# Mutating a minibinder against a Microbacteriaceae nucleotidyltransferase

The starting design was a 64-residue minibinder that laid two helices across the strands and neighbouring loops of a Microbacteriaceae nucleotidyltransferase.

Target, possibly one domain of the protein: MTHATDIVSVWTDKGRPIRLVWRGTRYVVTDRPTPLQKTAWHDALTHPAGKLAGWRFQGCSVADGDVRMFDVRPNADGGWDLLRTYS

Starting binder: QMSLKEMVEAIKYYRYKVKNQAKEMSKIARENSIKFLRKILKSKELSPELRKEALEIIEELKKR

Predicted structure:
């Protein structure tokens, strides 16, 4: 829906996020990412050829140890969109 | 600031983790999860039921 979705840099291992940079701060993924696709897939039934894949995980800032929740999704440009984050 | 909806989603997420991934969680993952849940517990908006659930999850994380 939003045109101004925040962009993050996400690194993966075997397709799973392991690290991200958001607004200049590096976070290490400290738990096993959980797929978001069941909810997004249900909402995307009006586009049967496509599906949304995303991940939820906790990240810990390497700078100060802040622990945040991140929801991210791959975008069409080969990068990643930040769907939301909170702490 | 975390909204009540975000707190509920986080509690559900950590309940899922404890039930399904607890044996795979590193010490650091458990400590960070506890730290996050303790932030939630500082909120005055948390219902007694949600507070009890968050405390139970913390205790389960400590047992590992």

None of these binders was made or assayed; all structures and binding effects are computed predictions.

On the binder's first helix, Glu9, Lys17 and Glu24 formed salt bridges, while Tyr13 and Tyr14 hydrogen-bonded to target Asp31 and Gln58, respectively. On its second helix, Phe36 nestled against target Val67, Arg68, Met69, Tyr86 and Ser87, and Lys39 paired with target Asp66.

Trial 1. N32L/K39R improved predicted binding and became the running best. Asn32 had touched only target Val67, whereas leucine also reached target Thr30 and Cys60, a patch that plausibly suits a nonpolar side chain. Arg39 kept the salt bridge to target Asp66, which binder Lys35 now also engaged. Either mutation could have supplied the gain.

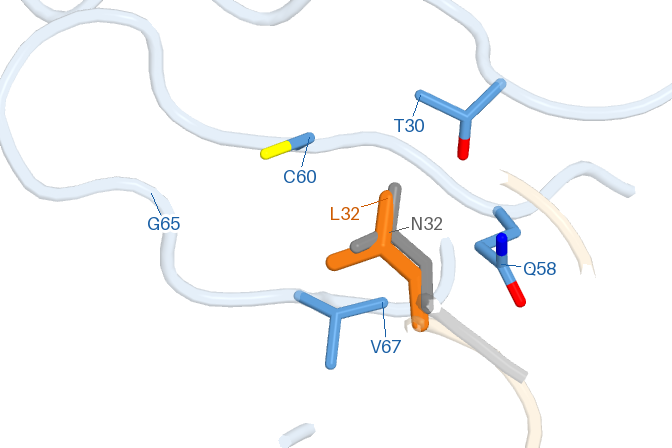
N32L beside target Thr30, Cys60 and Val67, with the old side chain gray, the new one orange and target residues blue. The close-ups each come from a single predicted structure, whose polar contacts are dashed; only those that persist from model to model count as bonds in the text.

Trial 2. Y13R/F36W was predicted to destabilize the complex severely, and no reliable binding arrangement emerged. Tyr13 had bonded to target Asp31 and rested on target Arg56 and Met69. Arginine there may have been repelled by target Arg56, while tryptophan may have overfilled the space held by binder Phe36.

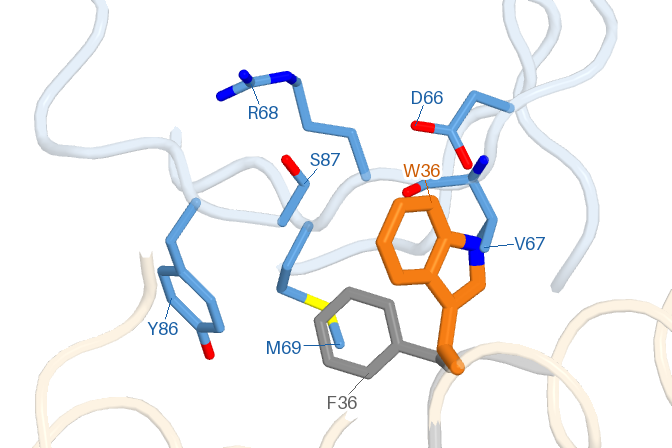
F36W overlaid on the earlier pose, among target Val67, Met69 and Tyr86.

Trial 3. With M2L/E6W/E24Y, predicted affinity was far lower, and the binder could not be placed with confidence. Its Met2 and Glu6 had both leaned on target Tyr86, and its Glu24 had paired with target Arg32. Crowding at the first site or loss of charge at the second could account for this.

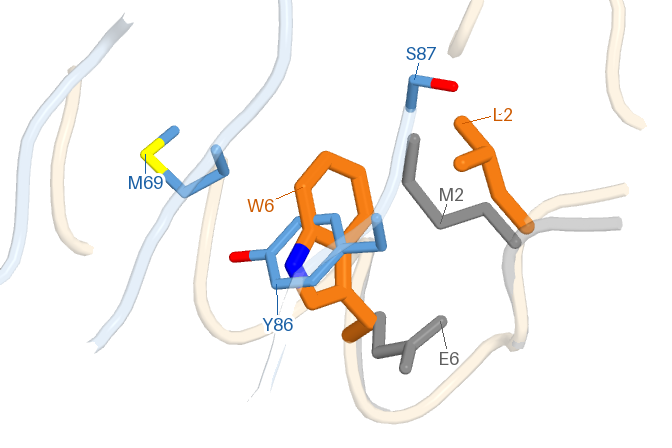
E6W and M2L superimposed on the earlier pose, near target Tyr86 and Ser87.

Trial 4. E24V/S33N/F36G made the modelled interaction much weaker and its geometry uncertain. Glycine removed the broadly packed ring of binder Phe36 and may have loosened the helix. The other mutations replaced the partners of target Arg32 and Gln58, so no single cause could be assigned.

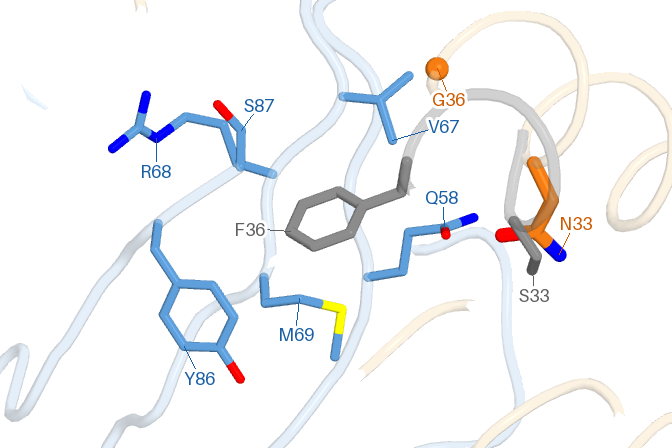
F36G and S33N with target Gln58, Val67, Met69 and Tyr86.

Trial 5. E6S/Y13Q/F36W was expected to hurt binding greatly, and gave no dependable model of the complex. Glutamine can form hydrogen bonds but lacks the flat ring that Tyr13 had laid on target Arg56 and Met69. As in trial 2, F36W accompanied the loss of that tyrosine, leaving their effects entangled.

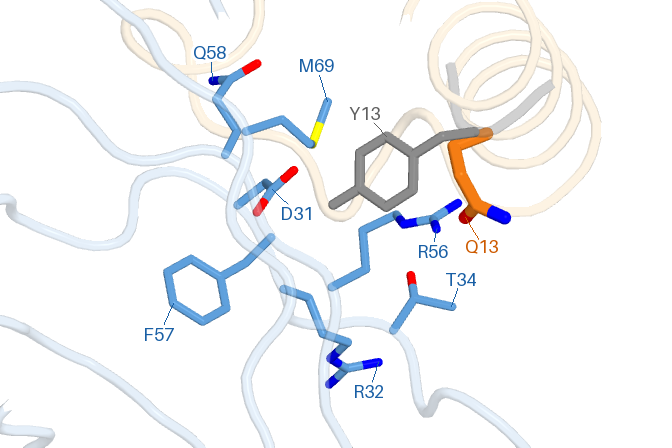
Y13Q overlaid on the earlier pose, beside target Asp31, Arg56 and Met69.

Trial 6. R39K/K42R reduced predicted binding. The restored Lys39 still paired with target Asp66, but binder Lys35 traded its contacts with target Asp66 and Val67 for a bond to the backbone of target Gly65. The backbone of binder Ala29 also lost its hydrogen bond to target Gln58. Position 42 made no lasting contact in either form, suggesting that arginine at 39 better supported the surrounding interface.

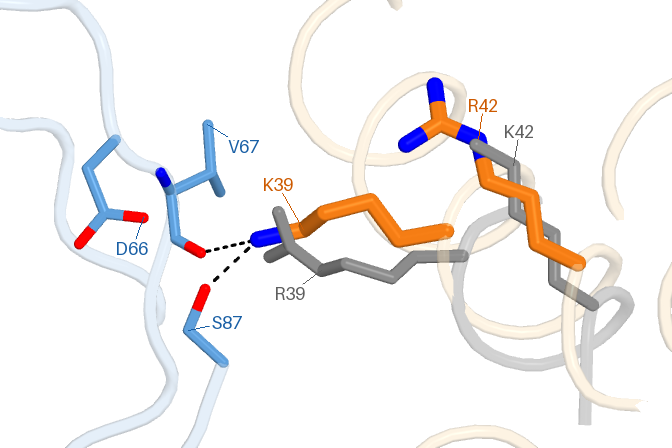
R39K and K42R with target Asp66, Val67 and Ser87.

Trial 7. Predicted affinity was much lower for E6F/Y14Q, whose position on the target was unresolved. Tyr14 had bonded to target Gln58 while touching target Met69, a reach that glutamine may have lacked. Phenylalanine at binder position 6 may also have been too bulky beside target Tyr86.

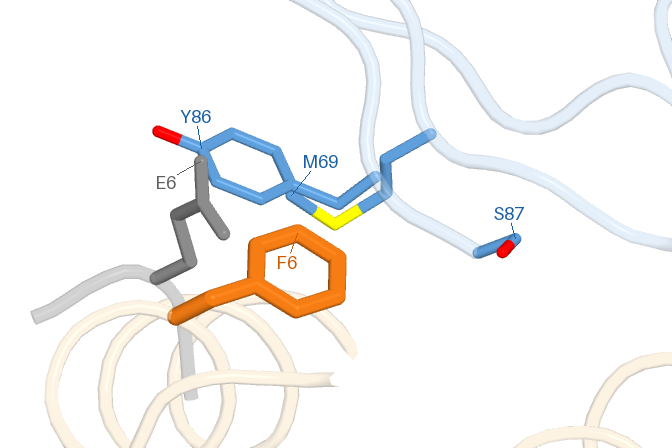
E6F near target Met69, Tyr86 and Ser87.

Trial 8. Q21E/K42R was predicted to stabilize the complex, and both mutations joined the running best. Glu21 lay against target Arg32 as glutamine had, and binder Arg42 had no persistent partner, so the contacts did not explain the gain. General attraction between the new carboxylate and target Arg32 is one possibility.

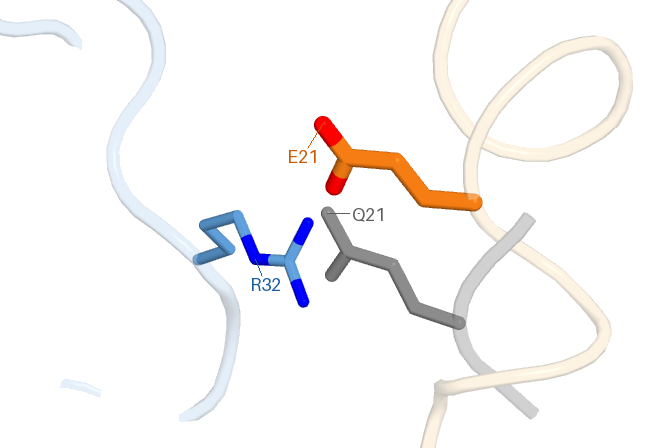
Q21E next to target Arg32.

Trial 9. M2I/E21W sharply reduced predicted binding. Ile2 retained methionine's contact with target Tyr86 but not with target Ser87. Trp21 still touched target Arg32, though without a complementary charge, and the bond from binder Ala29 to target Gln58 disappeared. Any of these losses may have contributed.

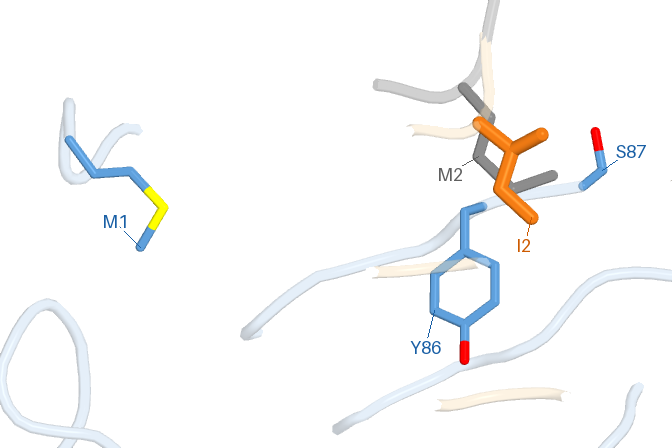
M2I with target Met1, Tyr86 and Ser87.

Trial 10. The modelled interaction grew stronger with Q1S/K5F/E6D, which became the running best. Lys5 had made no stable contact, whereas Phe5 settled against target Arg84. Asp6 kept the contact with target Tyr86 and added a salt bridge to the same arginine. A ring and a carboxylate both suit arginine's flat, charged end, and together may have outweighed two losses: binder residue 1's backbone bond to target Met1, and binder Tyr14's packing against target Met69.

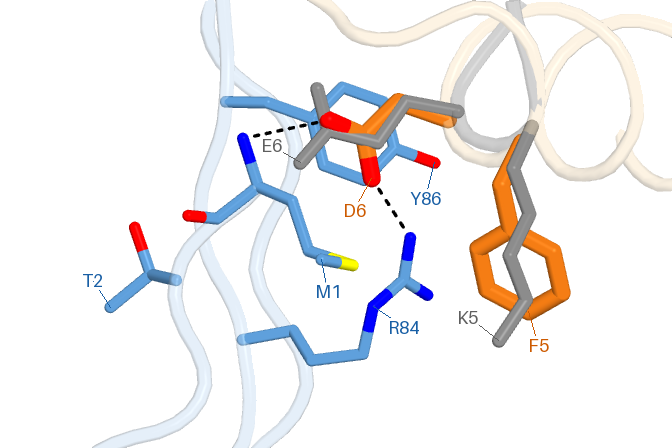
E6D and K5F beside target Arg84 and Tyr86.

Trial 11. K17E/S33Q was expected to hurt considerably, and the binder found no convincing placement. Its Lys17 had donated hydrogen bonds to the target's Arg32 backbone and Thr34. Glutamate could not do this, and would bring negative charge near target Asp31. Glutamine may also have been too long to reproduce the bond from binder Ser33 to target Gln58.

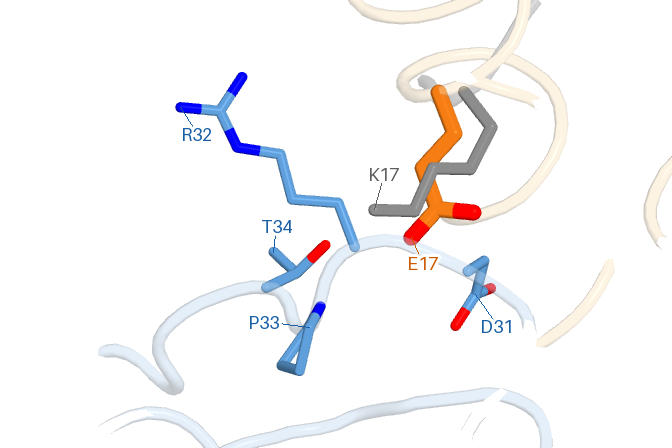
K17E superimposed on the earlier pose, by target Asp31, Arg32 and Thr34.

Trial 12. E9K/A10Q gave far lower predicted affinity and an ill-defined complex. Glu9 had formed a salt bridge with target Arg56, so lysine probably turned attraction into repulsion. Binder Ala10 had sat against target Tyr86, where glutamine may not have fitted.

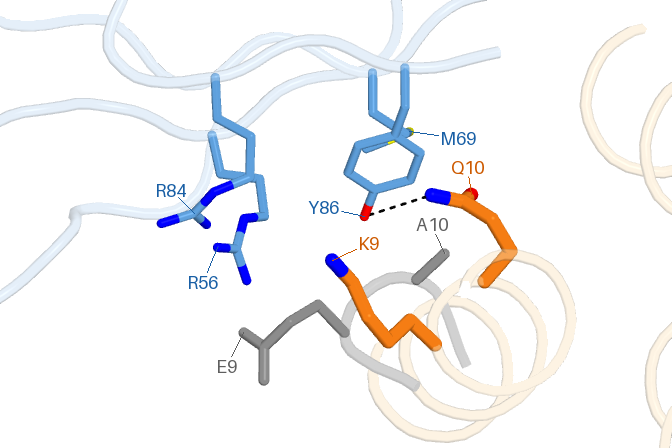
E9K and A10Q with target Arg56, Arg84 and Tyr86.

Trial 13. A10I/K17L/A29L was predicted to destabilize the complex strongly, and the binder docked differently. Ile10 lost alanine's contact with target Tyr86, and Leu17 touched target Val28 in place of lysine's hydrogen bonds. Leu29 met target Val28, Cys60 and Val62, but the backbone bond to target Gln58 was gone. The new hydrophobic contacts apparently did not compensate for the displaced ones.

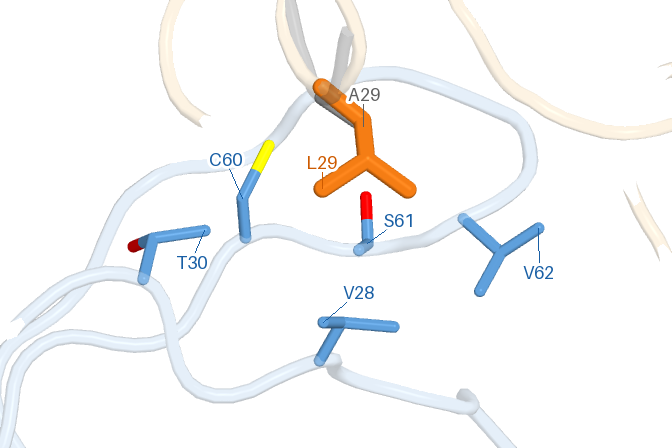
A29L near target Val28, Cys60 and Val62, with the old binder overlaid on the new pose.

Trial 14. Y13F/Y14L greatly weakened the modelled interaction, leaving no trustworthy structure. The mutations removed the hydroxyls that had bonded to target Asp31 and Gln58. Nonpolar bulk alone seemed insufficient here, although losing the ring at binder position 14 may also have mattered.

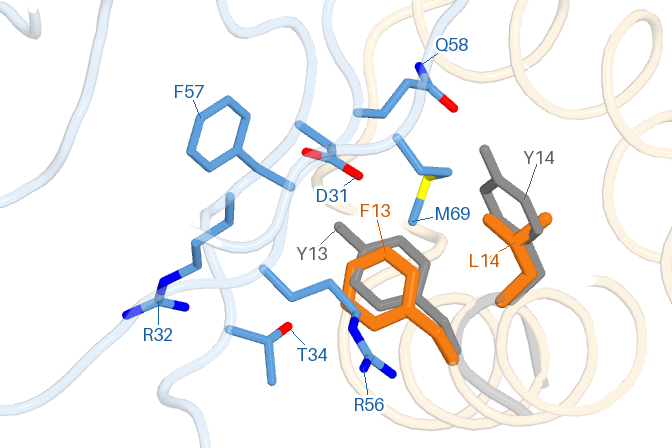
Y13F and Y14L overlaid on the earlier pose, with target Asp31, Arg56, Gln58 and Met69.

Trial 15. Predicted binding was reduced by E21Y/K35R. Tyr21 stayed against target Arg32 but carried no charge. Arg35 bonded to the backbone of target Gly65, giving up lysine's contacts with target Asp66 and Val67. Binder Tyr14 and Tyr16 gained packing, while binder Lys17 and Ala29 lost bonds to target Thr34 and Gln58. The polar contacts may have been worth more than their replacements.

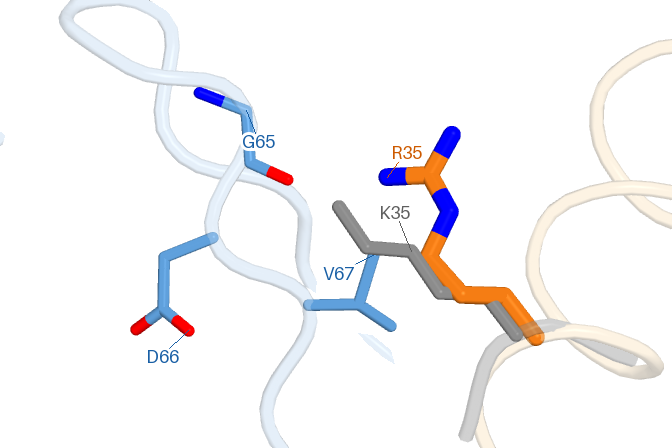
K35R beside target Gly65, Asp66 and Val67.

Trial 16. A29E/F36Y lowered predicted affinity steeply, and the binding geometry could not be established. Tyrosine added a hydroxyl that the site around target Val67, Met69 and Tyr86 may not have accommodated. Alternatively, glutamate may have disturbed the close approach of binder residue 29's backbone to target Gln58.

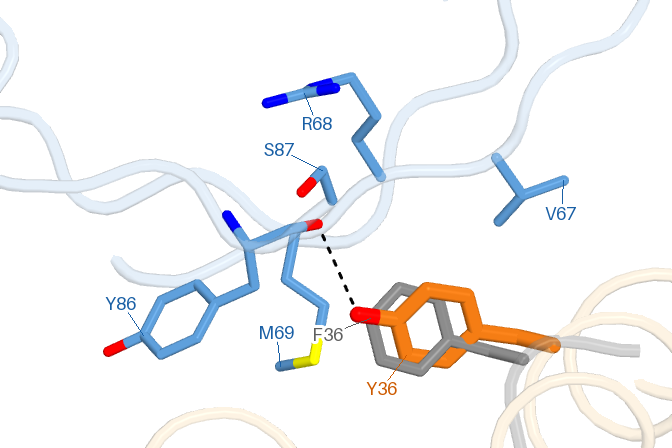
F36Y among target Val67, Arg68, Met69, Tyr86 and Ser87.

The best design overall came from trial 10. It carried Q1S/K5F/E6D/Q21E/N32L/K39R/K42R, with a confidently modelled interface and much better predicted binding than the start.

Final binder: SMSLFDMVEAIKYYRYKVKNEAKEMSKIARELSIKFLRRILRSKELSPELRKEALEIIEELKKR

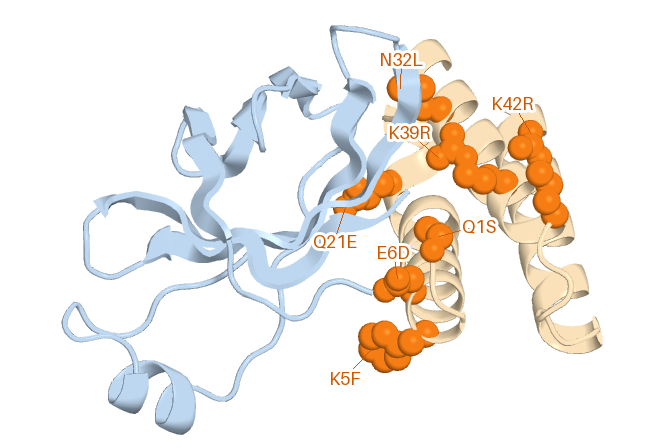
The final complex, with the target pale blue, the binder pale orange and side chains that differ from the start as orange spheres.

Against this target, the predictions favor a first helix that faces the target's arginines with acids: Asp6 for target Arg84, Glu9 for target Arg56, and Glu21 and Glu24 for target Arg32. They also favor a ring at binder position 5 and hydrogen-bond donors at Tyr13, Tyr14 and Lys17, with binder Met2 and the small Ala10 against target Tyr86.

On the second helix, they favor small residues at 29 and 33 near target Gln58, nonpolar Leu32 and Phe36 around target Val67, and Lys35 and Arg39 paired with target Asp66. They argue against reversing the charges at binder positions 9 and 17, adding bulk at 6, 10, 29 or 33, and replacing Tyr13, Tyr14 or Phe36. Because every trial combined mutations, these preferences for individual positions remain inferences.